# Shaping a minibinder against a clostridial AraC family regulator

The starting design is an 80-residue helical minibinder that rests its second and third helices against an AraC family transcriptional regulator from Clostridia.

Target sequence: MKNQKHTVRKVIDYIEEHLEEELNLEQIAEHAGYSRFHLNRIFMDETGGTIHKYVQERRLTMAAEKLVDTDMDITQIAYDVGYQSQQAFSLAFKQVYLCPPGAYRKRGIYQPAKKRIQMHQASCFTVYGVCDRMGGIAA

Starting binder: SEEAKRRIRAEMREIAERYLADARALGEELTPEKLARIAEIYGELEDRAEALADEYGEAAVTPDWIDSEIFLIIYGVLRQ

A model of the two together, with the target as the first chain:
């Protein structure tokens, strides 16, 4: 149990340092010293989600920042955060932010969908998305 | 496309259920025996998913998506 939380913290730190680069489960698992399945099991047990979901939601959050802070083409933003097409990006973005990327840009108000998970001892607010969903977006 | 992903997911689940049915009877703990069975099937699921992605011409089926789906499928089969 103590090793699992430490492992997850190391994995999150690695992910956060490499969000803007090529990042895949094999690289993350090799870094952590686990097989792909075993690492995802540990991550799921500690966080309630898969590594892939965490990475993708973090990258959608970065896309939201780019939409507000820059004039980059939406197609370019989609590719920068790992999508294969603007259509796939727009669908995923709408599912999370409940509006198209273009409309989000026009509003100019940044809201993170997923903040970095912090691995603290048992008393911390570890799942930031739960707090965000209950407090801000779900209403 | 979502239909391609759904079909790939269904085929991988069918294979995993056939291969891991008796591993489920070993309980929920990740024993060395379960990990060995998972390792045997992981590569087959990966190869099958890649072949189907090529057949469908589906660029949205990426190595990362495949890894996540293999995990979720095996996790689900072993917990049933």
């Amino acid at each position: 149990m103590k090793n699992q939380k430490h492992t997850v913290r190391k994995v999150i730190d690695y992910i956060e340092e490499h969000l803007e680069e090529e990042l895949n489960l094999e690289q993350i698992a090799e870094h952590a010293g686990y097989s792909r399945f075993h690492l995802n099991r540990i991550f799921m047990d500690e966080t309630g989600g898969t590594i892939h979901k965490y990475v993708q939601e973090r990258r959608l959050t970065m896309a939201a920042e780019k939409l507000v802070d820059t004039d980059m083409d939406i197609t370019q933003i989609a590719y920068d955060v790992g999508y294969q097409s603007q259509q796939a990006f727009s669908l995923a973005f709408k599912q999370v932010y409940l509006c198209p990327p273009g409309a989000y840009r026009k509003r100019g108000i940044y809201q993170p969908a997923k903040k970095r998970i912090q691995m603290h001892q048992a008393s911390c607010f570890t799942v930031y998305g739960v707090c965000d969903r209950m407090g801000g977006i779900a209403a | 496309s979502e239909e391609a992903k759904r079909r790939i997911r269904a085929e991988m689940r069918e294979i995993a259920e056939r291969y891991l049915a008796d591993a489920r009877a070993l309980g929920e703990e990740l024993t060395p025996e379960k990990l060995a069975r998972i390792a045997e099937i992981y590569g087959e699921l990966e190869d099958r998913a890649e072949a189907l992605a090529d057949e469908y011409g589906e660029a949205a089926v990426t190595p990362d998506w495949i890894d996540s789906e293999i995990f979720l499928i095996i996790y689900g089969v072993l917990r049933q």

None of these binders has been made or assayed; all structures and binding effects are computed.

On the binder's third helix, F71 nestles among target F37, N40, R41, M44 and T50, while Y75 leans against target R41. Binder L30, I38, Y42 and I74 also gather around target F37, and binder E46 and D67 form salt bridges with target R36. Each step modifies the best design so far, the incumbent, and is judged against it.

## 1. I38->L and F71->Y

Q: Are I38->L and F71->Y together enhancing, neutral or detrimental for affinity?

A: Strongly detrimental, by prediction. Binder I38, in helix 2, touches target F37, and binder F71 sits at the heart of the interface, but the variant has no reliable docked position. Tyrosine's hydroxyl may be hard to bury, though leucine's different branching could also contribute. The starting design stays.

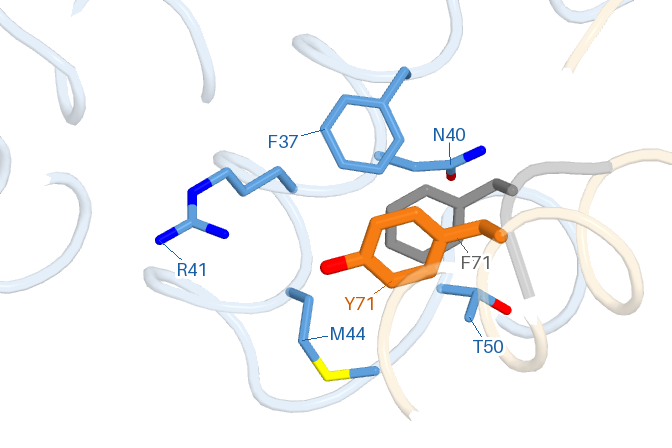
F71->Y, with the old side chain gray, the new one orange, and target F37, N40, R41, M44 and T50 blue. Dashes in these pictures mark polar contacts in a single prediction; the text goes by what most predictions agree on, which may be fewer bonds.

## 2. D47->A

Q: Could D47->A weaken the interaction with the target?

A: Unlikely; it is predicted to strengthen it. Neither residue at this helix 2 position keeps contact with the target, so the gain may come from alanine's greater preference for helices. The variant becomes the incumbent.

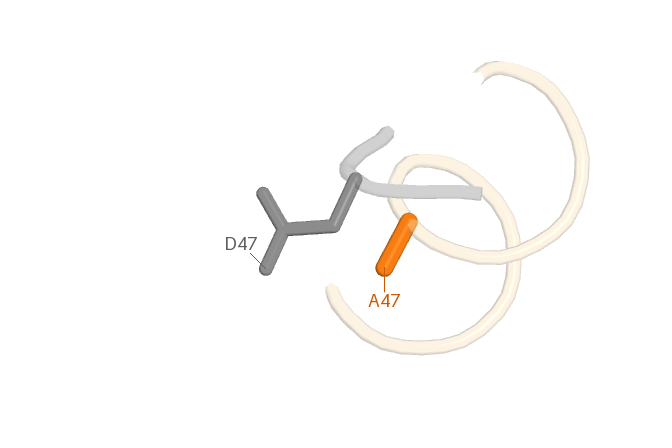
D47->A, with no target residue near enough to draw.

## 3. E14->R and R18->E

Q: What do E14->R and R18->E do to the binder's affinity?

A: They raise predicted affinity, and both are kept. Neither helix 1 position steadily touches the target before or after, and binder L72 loses its contact with target T50. The contacts do not explain the gain.

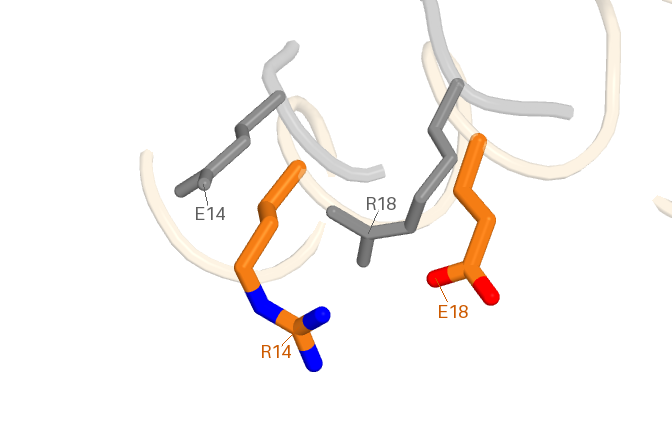
E14->R and R18->E, with no target residue within drawing range.

## 4. D64->N

Q: Is D64->N enhancing, neutral or detrimental?

A: Detrimental, with a large predicted loss. Binder D64, in helix 3, only grazes target N24 and H52. Asparagine hydrogen-bonds to the backbone of target L23 and rests against H52, while binder S68 and L72 gain contacts with target T50. Losing the negative charge may outweigh these additions. D64 stays.

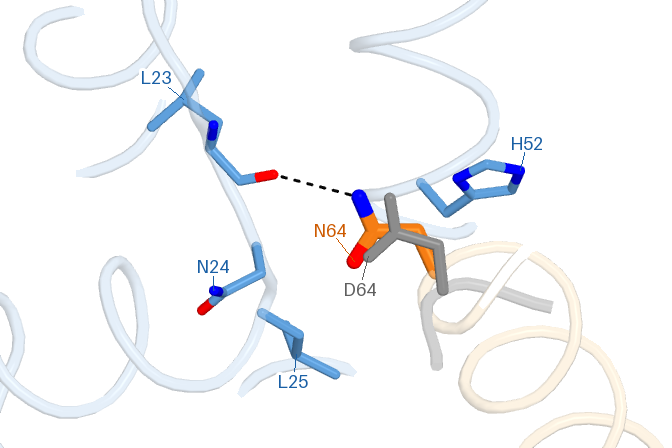
D64->N beside target L23, N24, L25 and H52.

## 5. Y42->N

Q: Could Y42->N weaken the interaction?

A: Yes, it is predicted to weaken it greatly. Binder Y42, in helix 2, lies against target R36 and F37; with asparagine, no dependable binding arrangement emerges. This short side chain may fail to replace the ring while also suiting the helix poorly. The incumbent stands.

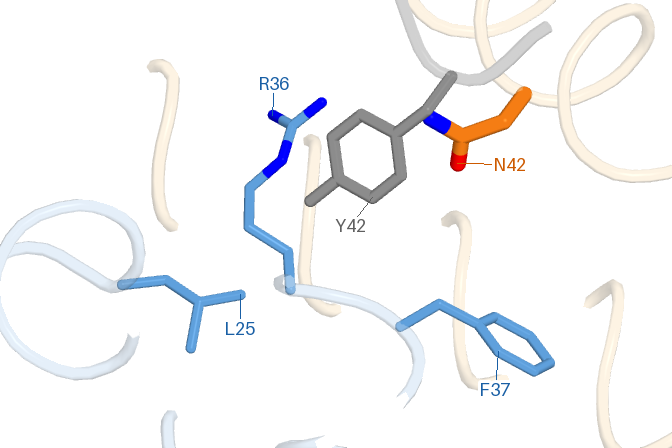
Y42->N near target L25, R36 and F37.

## 6. D64->S

Q: What does D64->S do to affinity?

A: It sharply lowers predicted affinity. Although aspartate only brushes target N24 and H52, the serine variant cannot be placed with confidence. As with asparagine, a small uncharged replacement seems to offer too little in return for the lost charge. It is dropped.

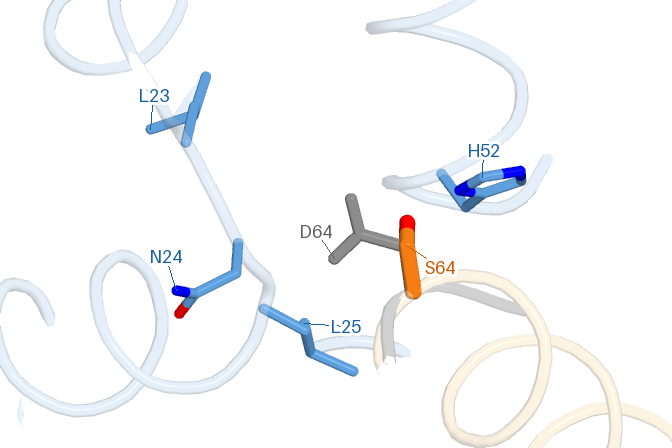
D64->S laid onto the earlier design's pose, with target L23, N24, L25 and H52.

## 7. Y42->Q

Q: How should we classify Y42->Q: enhancing, neutral or detrimental?

A: Enhancing, in the model. Glutamine gives up the ring's contacts with target R36 and F37, and the binder shifts. Helix 1 takes over: binder E18 forms a salt bridge with target R36, and binder Y19 meets target R36 and F37. Binder L30, L35 and I38 leave target R41, H38 and F37, respectively.

The ring is therefore dispensable. Glutamine is longer and more helix-friendly than asparagine, which may explain their different outcomes. This variant is the new incumbent.

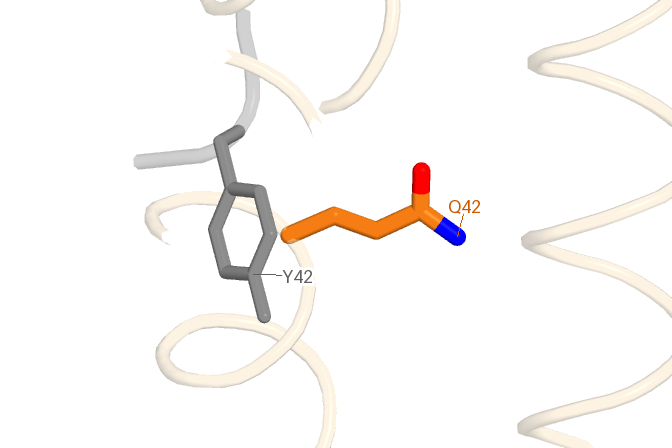
Y42->Q, with the old binder laid onto the new pose and no target residue close enough to draw.

## 8. D64->E

Q: Could D64->E weaken binding?

A: Unlikely; predicted binding stays similar. Aspartate now skims target L23 and H52, and glutamate skims only H52. Keeping the charge plausibly makes the extra length tolerable. The incumbent retains D64.

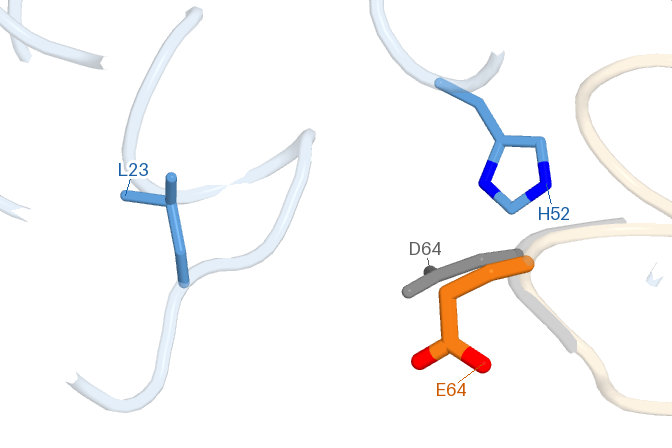
D64->E beside target L23 and H52.

## 9. A60->Y

Q: What does A60->Y do to affinity?

A: It lowers modelled affinity substantially. Binder A60, in a loop, fits against target Q87 and L91, whereas tyrosine reaches only L91. The binder shifts, regaining older contacts with target F37 and H38 but losing those made by its own E18 and Y19. The ring is probably too bulky for this arrangement, and A60 stays.

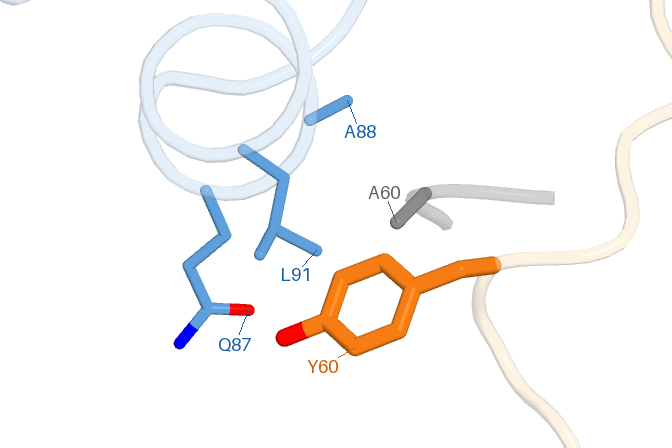
A60->Y with target Q87, A88 and L91.

## 10. L26->T and A59->Q

Q: Are L26->T and A59->Q enhancing, neutral or detrimental as a pair?

A: They are predicted to be very detrimental. Binder L26, in helix 1, covers target F37 and H38, and binder loop residue A59 touches target Q87. Neither replacement holds a contact, and the binder again shifts, losing its E18 and Y19 interactions. Reduced hydrophobic cover is a plausible cause, but either substitution could be responsible. Both are dropped.

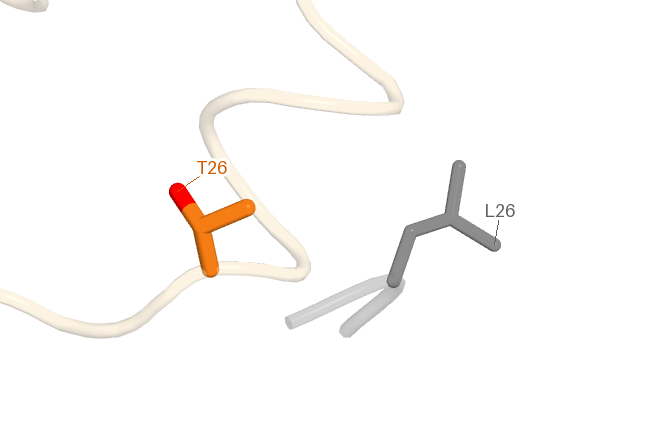
L26->T, with the old binder laid onto the new pose and no target residue near enough to show.

## 11. F71->H

Q: Could F71->H weaken the interaction?

A: Yes, a severe weakening is expected. Histidine still meets target F37, N40 and R41 but loses M44 and T50. New contacts from binder D67 to target L25 and R36 do not compensate. The site appears to prefer a larger, less polar ring, and F71 remains.

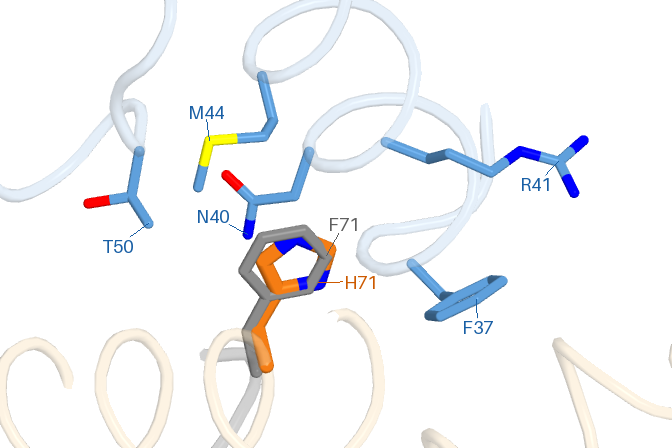
F71->H among target F37, N40, R41, M44 and T50.

## 12. Y19->R and A60->V

Q: What do Y19->R and A60->V do to affinity?

A: Nothing meaningful; computed affinity holds steady. Arginine keeps tyrosine's contacts with target R36 and F37 but brings like charges together. Target R36 loses its salt bridge with binder E18 and gains one with binder D64, perhaps an even trade. Valine preserves alanine's contacts with target Q87 and L91. Neither substitution is kept.

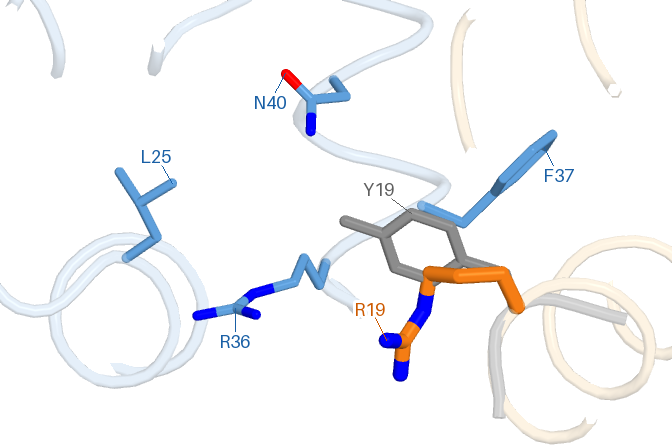
Y19->R near target L25, R36, F37 and N40.

## 13. Y75->A

Q: Would you class Y75->A as enhancing, neutral or detrimental?

A: Detrimental, by a wide predicted margin. Binder Y75 lies across target R41 and M44 and hydrogen-bonds to target D45. Alanine has neither ring nor hydroxyl, which probably explains why no convincing complex forms in the model. Y75 stays.

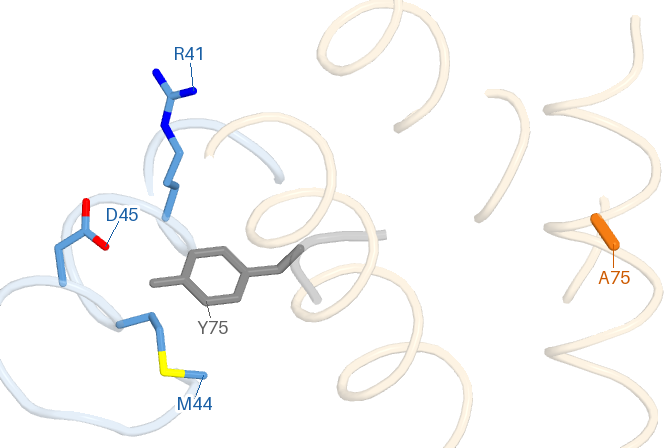
Y75->A laid onto the earlier design's pose, with target R41, M44 and D45.

## 14. Y19->N and A47->E

Q: Could Y19->N with A47->E weaken binding?

A: Unlikely; the pair is expected to strengthen it. Binder N19 keeps tyrosine's contact with target F37 but releases R36, while position 47 still has no lasting target contact. Binder D64 and D67 now rest against target L25, with D64 hydrogen-bonding to its backbone. Better seating of helix 3 may explain the gain, though neither substitution can be credited alone. Both enter the incumbent.

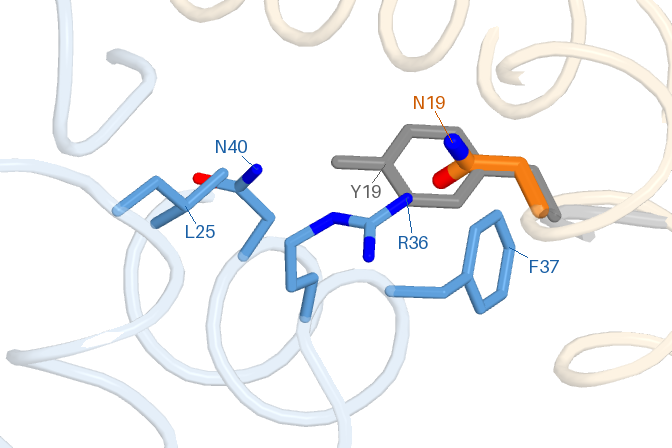
Y19->N near target L25, R36, F37 and N40.

## 15. D64->W and L72->E

Q: What do D64->W and L72->E do to affinity?

A: Predicted affinity hardly moves. Tryptophan keeps contact with target N24, L25 and H52 and extends to target L23, I28, I51 and V55, but forfeits the backbone hydrogen bond. Also in helix 3, binder E72 retains leucine's contact with target T50, adds target M44 and forms a salt bridge with target K53. Binder D22 and D67 lose contacts, so gains and losses may cancel. The incumbent stands.

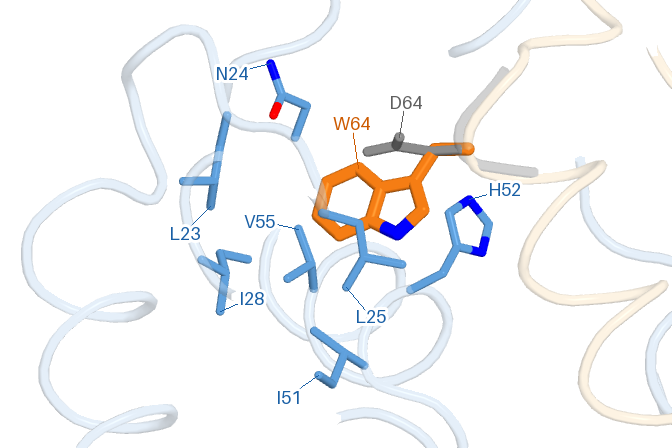
D64->W with target L23, N24, L25, I28, I51, H52 and V55.

## 16. A23->L

Q: Could A23->L weaken the interaction?

A: Unlikely; modelled binding is about the same. Alanine and leucine both touch target F37 from the binder's helix 1, so the extra bulk apparently adds little. Binder A23 is retained.

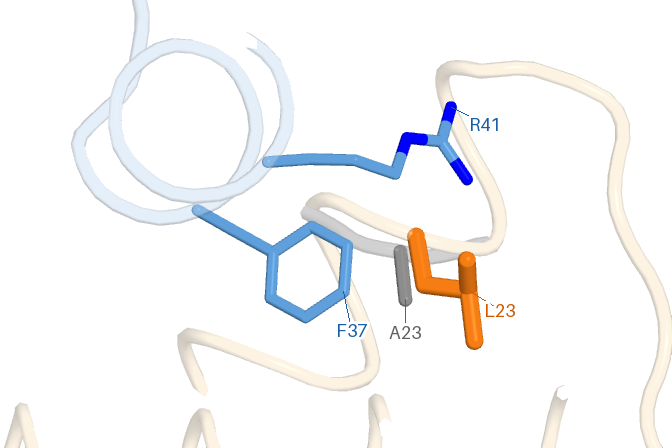
A23->L beside target F37 and R41.

## What this target wants

The best design comes from step 14 and is predicted to bind far better than the start. Its net substitutions are E14->R, R18->E, Y19->N, Y42->Q and D47->E.

Final binder: SEEAKRRIRAEMRRIAEENLADARALGEELTPEKLARIAEIQGELEERAEALADEYGEAAVTPDWIDSEIFLIIYGVLRQ

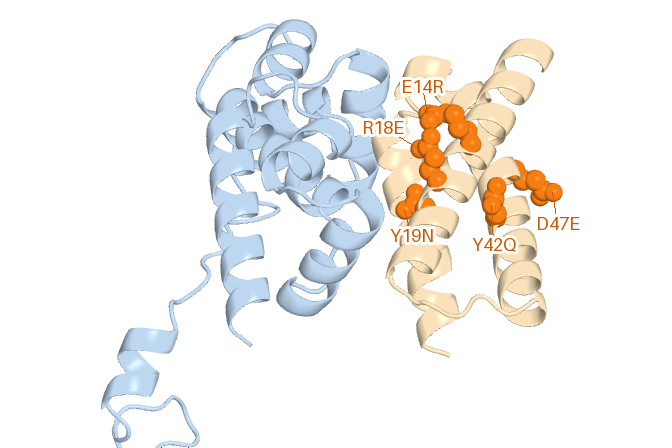
The final complex, with the target pale blue, the binder pale orange, and side chains that differ from the start as orange spheres.

The predictions favor an interface anchored by binder helix 3: a nonpolar phenylalanine at 71 reaching from target F37 to M44 and T50, and a tyrosine at 75 covering target R41 and M44 while bonding to D45. Target F37 is surrounded by binder N19, D22, A23, L26 and I74 as well.

They also favor acidic partners for the target's arginines, with binder E18 and D67 at R36 and binder E28 at R41. Binder position 64 accepts either acid, while tryptophan breaks even there in the company of L72->E. Glutamine is preferred at 42, and a compact residue at 60 suits the surface near target Q87.

The substitutions to avoid, by these predictions, are histidine at binder position 71, alanine at 75, asparagine or serine at 64, asparagine at 42 and tyrosine at 60. The pairs I38->L with F71->Y and L26->T with A59->Q are also disfavored. Added contacts alone are a poor guide to predicted affinity, so each substitution is best judged by how the whole binder settles.